The site on the bacterial SsrA-binding protein posed a mixed chemical problem. Its β-strands and adjoining loops offered nonpolar side chains next to exposed backbone groups, with charged residues, many of them basic, around the edges. A binder had to cover this surface without stranding polar groups away from water.

Target sequence: MAQKEIVSNRKALRNYEVIETLEAGIVLTGTEIKSLRDHGGNLGDAYVIVSKGEGWLLNASIAPYRFGNIYNHEERRKRKLLLHRYELRKLEGKIAQKGMTLIPLGMFLSRGYVKVRLGCCRGKKAYDKRRTIIEREKEREVAAAMKRRHH

Starting binder, a 73-residue minibinder: MAELTEEEFDALTREEKKAAIQQYAADHPEEAGEMARMLDAGDFAGATDEDLKTIFIQIVGFVEDHEELLRQQ

Here is the predicted structure of the unmutated complex.
Amino acid sequence: MAQKEIVSNRKALRNYEVIETLEAGIVLTGTEIKSLRDHGGNLGDAYVIVSKGEGWLLNASIAPYRFGNIYNHEERRKRKLLLHRYELRKLEGKIAQKGMTLIPLGMFLSRGYVKVRLGCCRGKKAYDKRRTIIEREKEREVAAAMKRRHH
Amino acid sequence: MAELTEEEFDALTREEKKAAIQQYAADHPEEAGEMARMLDAGDFAGATDEDLKTIFIQIVGFVEDHEELLRQQ
Repeated sequence: MAQKEIVSNRKALRNYEVIETLEAGIVLTGTEIKSLRDHGGNLGDAYVIVSKGEGWLLNASIAPYRFGNIYNHEERRKRKLLLHRYELRKLEGKIAQKGMTLIPLGMFLSRGYVKVRLGCCRGKKAYDKRRTIIEREKEREVAAAMKRRHH
Repeated sequence: MAELTEEEFDALTREEKKAAIQQYAADHPEEAGEMARMLDAGDFAGATDEDLKTIFIQIVGFVEDHEELLRQQ
């Protein structure tokens, strides 16, 4: 599989628990694809909605292309996602659940076109983040004790 | 059904490019059906020829990847 990650949403991975992922296409202009290849983009504040049976990527930033002219794109315009109809129905059902949201996790260049990896996500609580840190510390302590006993 | 190459698409007039996208979307309603309606309604009236090519590539790429996944099942 010749996929290259061109945008990563590190903020999403820090702030959300990813329950399920799926791949979507996206409708882009020519200057947007050129800008993604040259400058990248920003998904940190982006989210996805499903409205009237269509998926939309909101608030994703693709900078104006430096060699663009009067036909350059709007940086944060909403963008239509390409999803199979059954995927849209599945997503509608999942986002109806309390605390679930659709977050773009990354953009990938595949065989000359751009794909978006979507995450069906639940927000992480501050308690859950702290617990992850404590569990990592505990694992290191157990591993150290095992080395002393078994080596 | 034969699909257009990039060279064949580039040779089309602007109106033929729009028609090709519209027909392709109509042929794949589960993946791209709303694109046909959007083109017909003029939602892409300001699109350049390059924009139309980009849109076509994105739609075709998505449809072909989905069909490939189905064949692997």

The starting design approached the site mainly through helices 3 and 4. All structures and effects reported here came from a structural model and, however plausible, remain predictions untested by experiment.

## Mutant 1: M35D

M35D, in binder helix 3, was predicted to impair binding severely. The methionine had rested against target V27 and K80, whereas the mutant could not be placed reliably. Aspartate is shorter and costly to remove from water, which probably made it a poor cover for the valine, even with a lysine nearby.

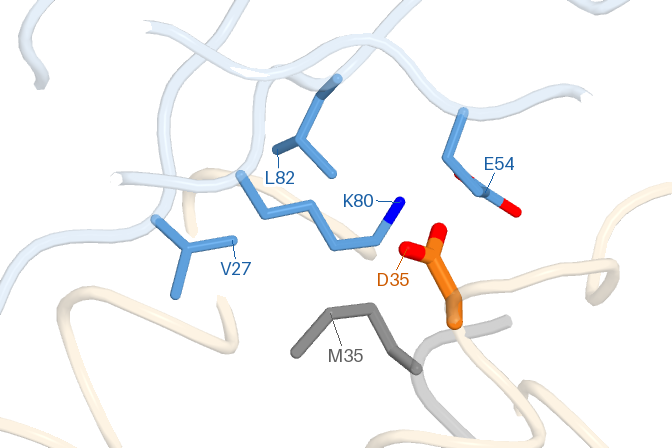
M35D overlaid on the earlier pose near target V27, E54, K80 and L82, with the old side chain gray, the new one orange and target residues blue. Each close-up shows one of several predicted models, with close polar atoms joined by dashes; only those that persist from model to model count as bonds in the text.

## Mutant 2: E34A

Predicted affinity was lower with E34A, also in helix 3. The glutamate had touched target E54, an apparently unfavorable pairing of like charges, yet removing it left the binding mode uncertain. Its packing may have outweighed the repulsion.

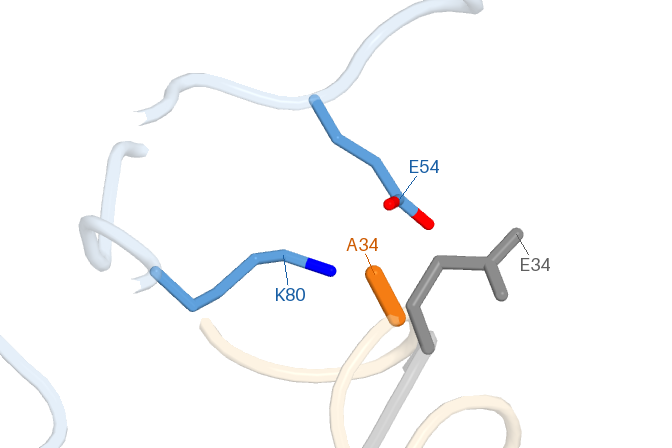
E34A beside target E54 and K80.

## Mutant 3: F62M

F62M, in helix 4, scored far below the parent sequence. The binder's ring had covered target A24, G25, L82 and L83, and no dependable complex emerged with methionine. The small alanine and glycine plausibly left room for a broad, flat ring that a flexible chain could not replace.

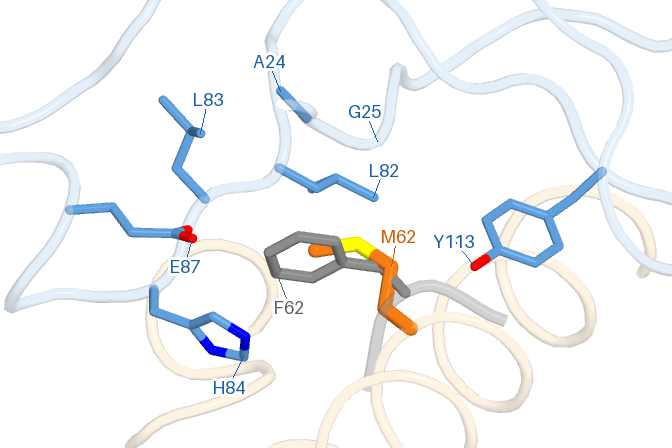
F62M among target A24, G25, L82, L83 and Y113.

## Mutant 4: F62K

F62K was expected to reduce affinity sharply. The model again failed to settle on a position for the binder. Lysine removed the same ring and brought a charge to a nonpolar patch, although the methionine result suggested that losing the ring was damaging enough.

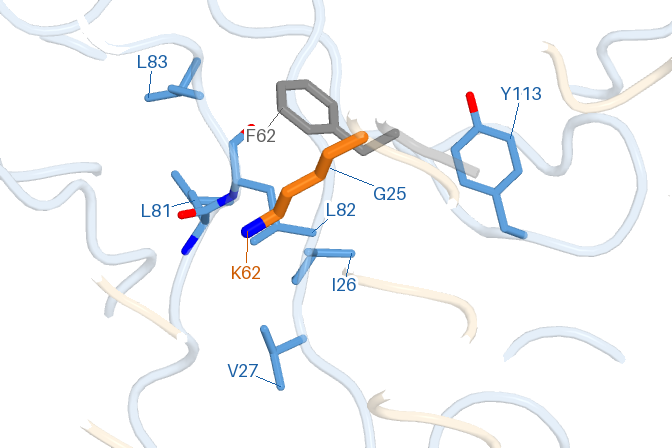
F62K overlaid on the earlier pose near target G25, L82, L83 and Y113.

## Mutant 5: Q58W

With Q58W, in helix 4, predicted affinity was much lower. The glutamine had hydrogen-bonded to the backbone of target I26 and V114 while contacting I33, Y113 and V114. The mutant's placement was unreliable, but tryptophan was probably too bulky and lacked the amide's paired donor and acceptor.

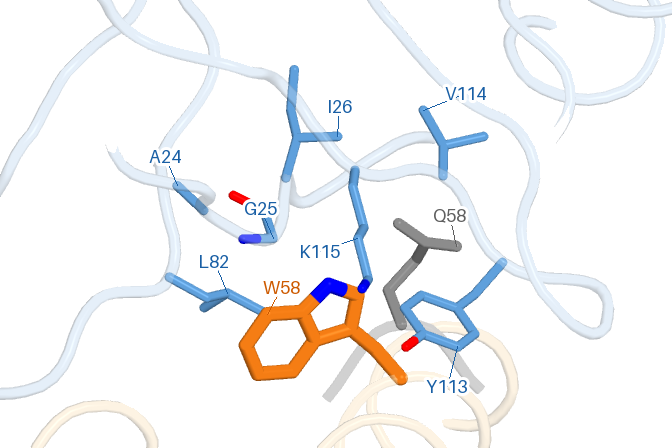
Q58W near target I26, Y113 and V114.

## Mutant 6: Q58H

Q58H was expected to hurt, though less than tryptophan. It too gave no trustworthy complex. Histidine can donate and accept hydrogen bonds, but its ring presumably could not reach the target backbone with glutamine's geometry.

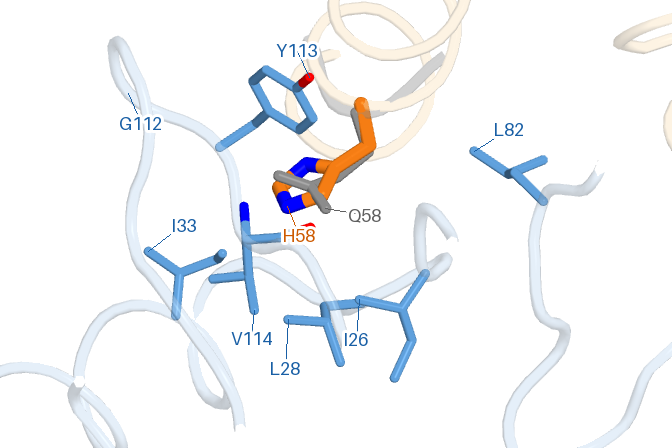
Q58H near target I26, I33, Y113 and V114.

## Mutant 7: I55L

I55L, in helix 4, was predicted to improve binding and was adopted into the parent sequence. Both side chains lay against target V27, so the contacts did not explain the gain. Leucine generally suits helices better than β-branched isoleucine and may also have fitted the valine more comfortably.

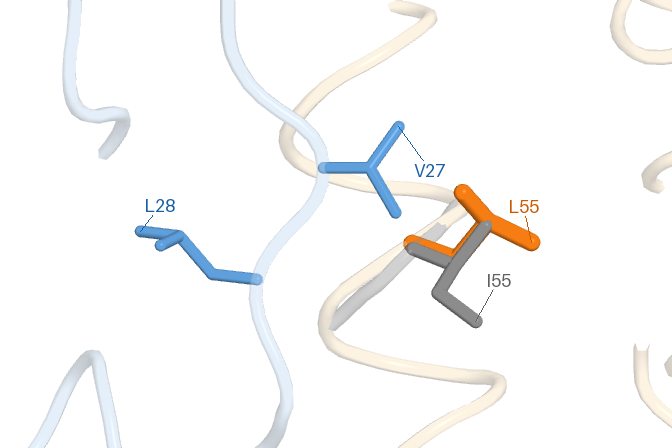
I55L beside target V27 and L28.

## Mutant 8: H66K

H66K, late in helix 4, scored far below the new parent sequence. The histidine had leaned on target H84, and with lysine the binder's position became doubtful. Loss of that ring contact may have mattered in this background.

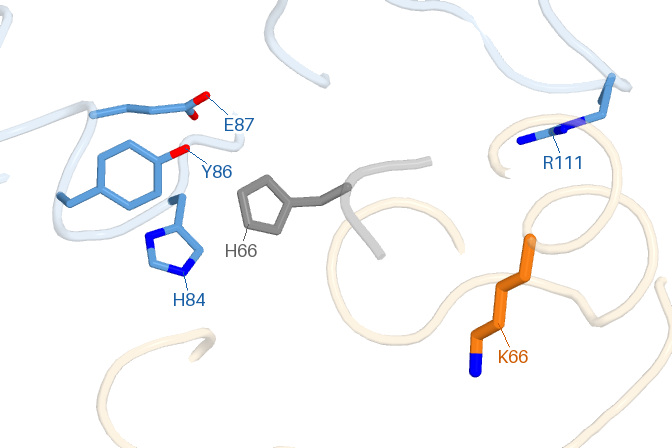
H66K overlaid on the earlier pose near target H84, Y86 and E87.

## Mutant 9: E30I, Q58M and G61H

Together, E30I, Q58M and G61H were expected to reduce affinity greatly. Binder E30, in helix 3, had touched target H84 and held R85 through a salt bridge and a backbone hydrogen bond. In helix 4, Q58 had bonded to the target backbone, and the backbone of G61 to target Y113. No convincing complex remained. Losing the amide was a plausible cause, but no mutation could be singled out.

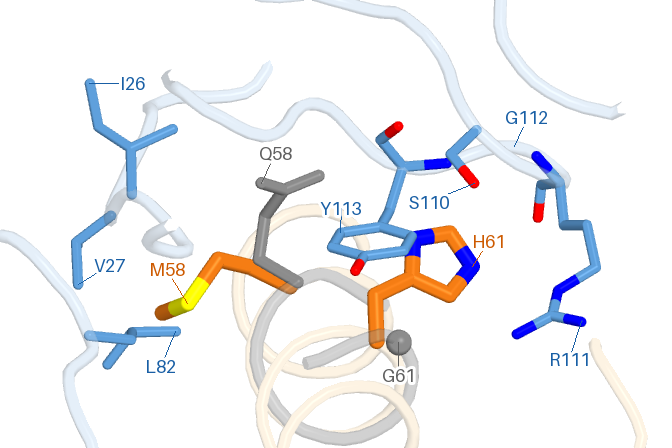
Q58M and G61H overlaid on the earlier pose near target I26, R111 and Y113.

## Mutant 10: F44H

F44H, in the binder loop between helices 3 and 4, was predicted to impair binding strongly. Phenylalanine had touched target V27, but the more polar histidine made no lasting contact. Binder E30 also lost its packing and backbone bond with target R85, and binder M35 left target K80, suggesting that the phenylalanine helped position helix 3.

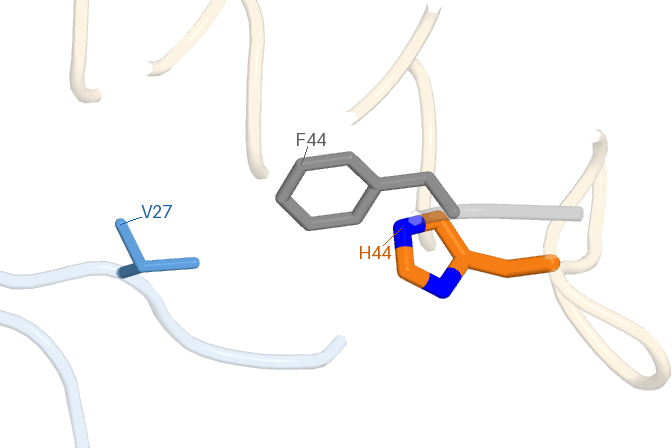
F44H near target V27.

## Mutant 11: E31S, T54A and H66K

The combination of E31S, T54A and H66K was expected to enhance affinity, and all three were carried forward. In helix 3, E31 had rested on target H84, while serine only grazed L83 and H84. In helix 4, T54 had contacted target L28, T29, G30 and I33, of which alanine kept only I33. Binder K66 retained the contact with target H84, hydrogen-bonded to the backbone of E23 and formed a salt bridge with E87.

These gains came despite the loss of binder E50's contact with target G30 and binder G61's bond to target Y113. Because H66K alone had scored far below the same parent sequence, its effect evidently depended on its companions. The smaller residues may have let the binder settle where lysine could reach its partners, but their contributions were not separated.

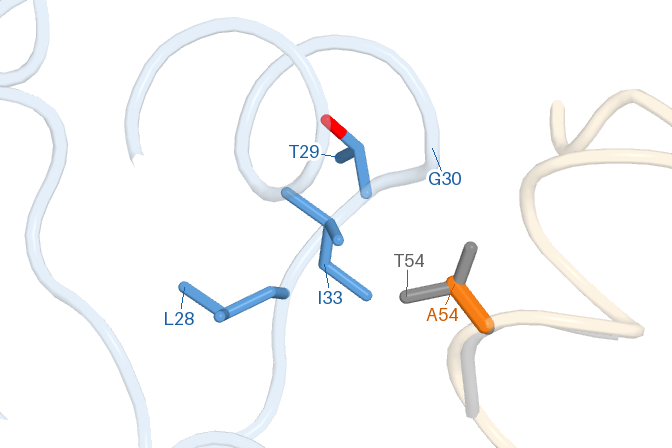
T54A beside target L28, T29, G30 and I33.

## Mutant 12: D65M

Predicted affinity was far lower with D65M, in helix 4. Aspartate had formed salt bridges with target R111 and K115 and a hydrogen bond with Y113. Methionine touched target E23, Y113 and K115 but could supply none of those bonds. The binder shifted, weakening the hold of its E30, F62 and K66 on the target. This basic patch appeared to need a negative charge.

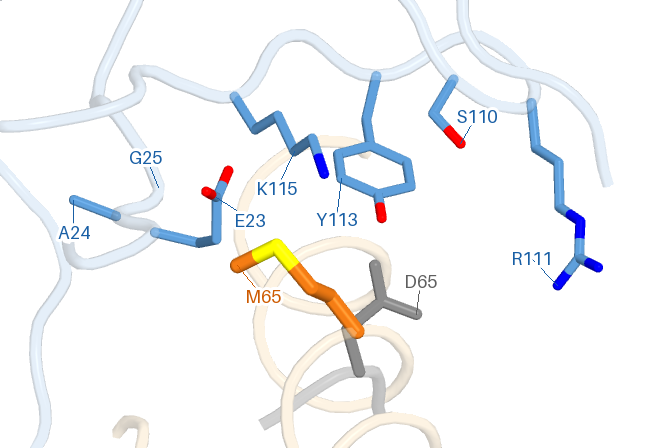
D65M near target E23, R111, Y113 and K115.

## Mutant 13: E30D

E30D scored about level with the parent sequence and was not retained. Aspartate kept the contact with target H84 and the backbone bond with R85, and made a salt bridge to R85 that glutamate lacked in this background. Binder E50 regained target G30, and binder E68 paired with target R111. These additions brought no net predicted benefit, so either acid seemed adequate.

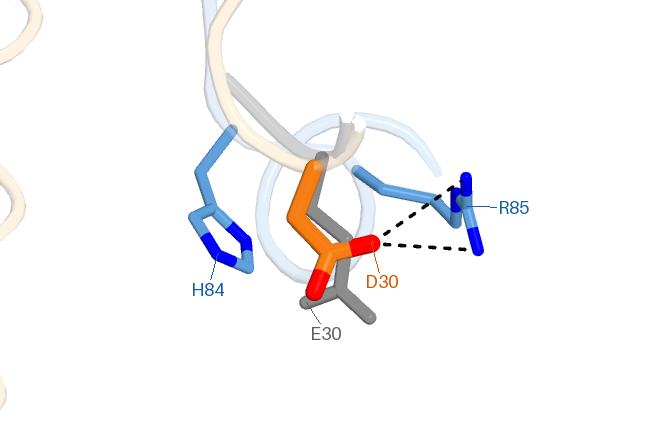
E30D beside target H84 and R85.

## Mutant 14: E30Y

E30Y was expected to hurt considerably. Tyrosine lay against target L83 and H84, and the backbone bond with R85 passed to binder P29. Binder S31 gained bonds to target K80 and L83, but binder M35 lost target V27, K80 and L82. The large ring apparently displaced helix 3, at a cost the new hydrogen bonds did not repay.

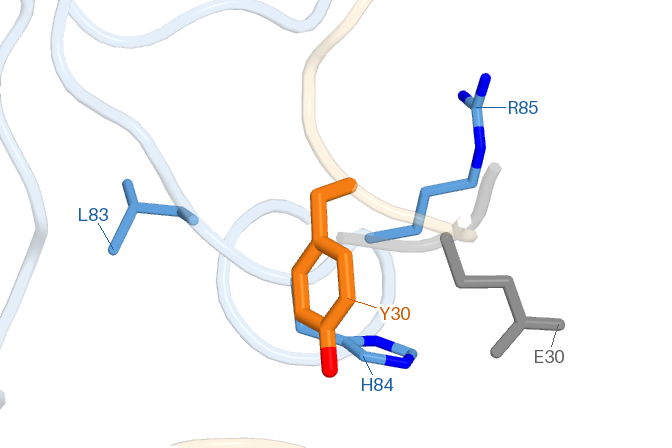
E30Y beside target L83, H84 and R85.

## Mutant 15: M35S, Q58L and K66L

Combining M35S, Q58L and K66L gave much lower predicted affinity, and the complex could not be modelled with confidence. Serine removed the bulk that had covered target V27, K80 and L82. The leucines could reproduce neither Q58's bonds to the target backbone nor K66's bonds to target E23 and E87. Any of these losses could have contributed.

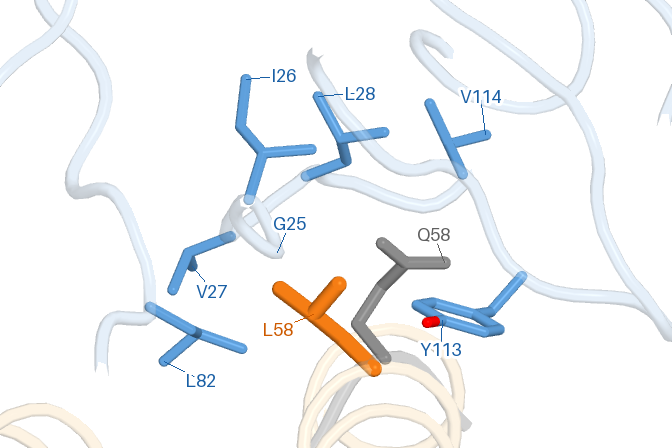
Q58L overlaid on the earlier pose near target I26, Y113 and V114.

## Mutant 16: D43E

D43E, in the loop before helix 4, was predicted to improve binding and joined the parent sequence. Neither acid touched the target consistently, but binder R37 gained a salt bridge with target E54. The effect was presumably indirect, and the contacts did not reveal how it arose.

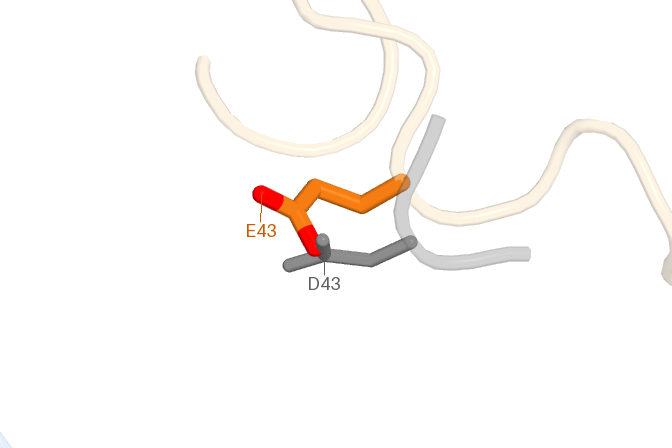
D43E, with no target residue close enough to be drawn.

## Mutant 17: E34A

In this later background, E34A again scored below the parent sequence. Alanine only brushed target E54, K80, L81 and L82, and binder M35 lost its contact with target K80. Despite facing a like charge, glutamate may have helped keep helix 3 seated.

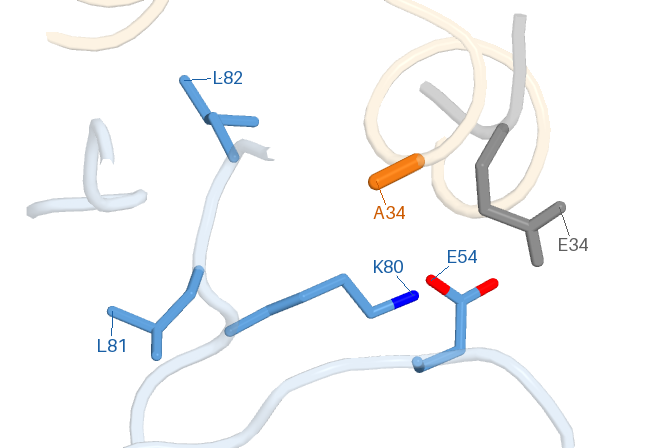
E34A near target E54, K80, L81 and L82.

## The resulting design

Mutant 16 was the best design overall, carrying E31S, D43E, T54A, I55L and H66K. Its predicted affinity was far higher than that of the starting binder, and its interface was modelled with confidence.

Final sequence: MAELTEEEFDALTREEKKAAIQQYAADHPESAGEMARMLDAGEFAGATDEDLKALFIQIVGFVEDKEELLRQQ

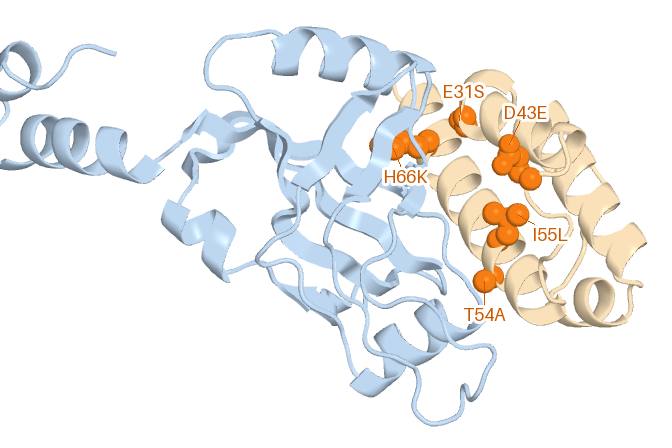
The final complex, with the target pale blue, the binder pale orange and side chains that differ from the start shown as orange spheres.

## What the target asked of a binder

The predictions favored glutamine at binder position 58 to bond with the backbone of target I26 and V114, and phenylalanine at 62 to cover target A24, G25, L82 and L83. Around target V27, they favored nonpolar side chains, namely methionine at binder position 35, phenylalanine at 44 and leucine at 55.

At the edges, the model preferred aspartate at binder position 65 for target R111 and K115, and either acid at 30 for target R85. Lysine at binder position 66 reached target E23 and E87, but was favored only alongside S31 and A54. Glutamate was preferred at binder positions 34 and 43, for less obvious reasons.

The predictions argued against charged or polar replacements at the nonpolar contacts, rings at binder positions 30 and 58, and a hydrophobic substitute for binder D65. They also cautioned against trimming a side chain merely because it faced a like charge.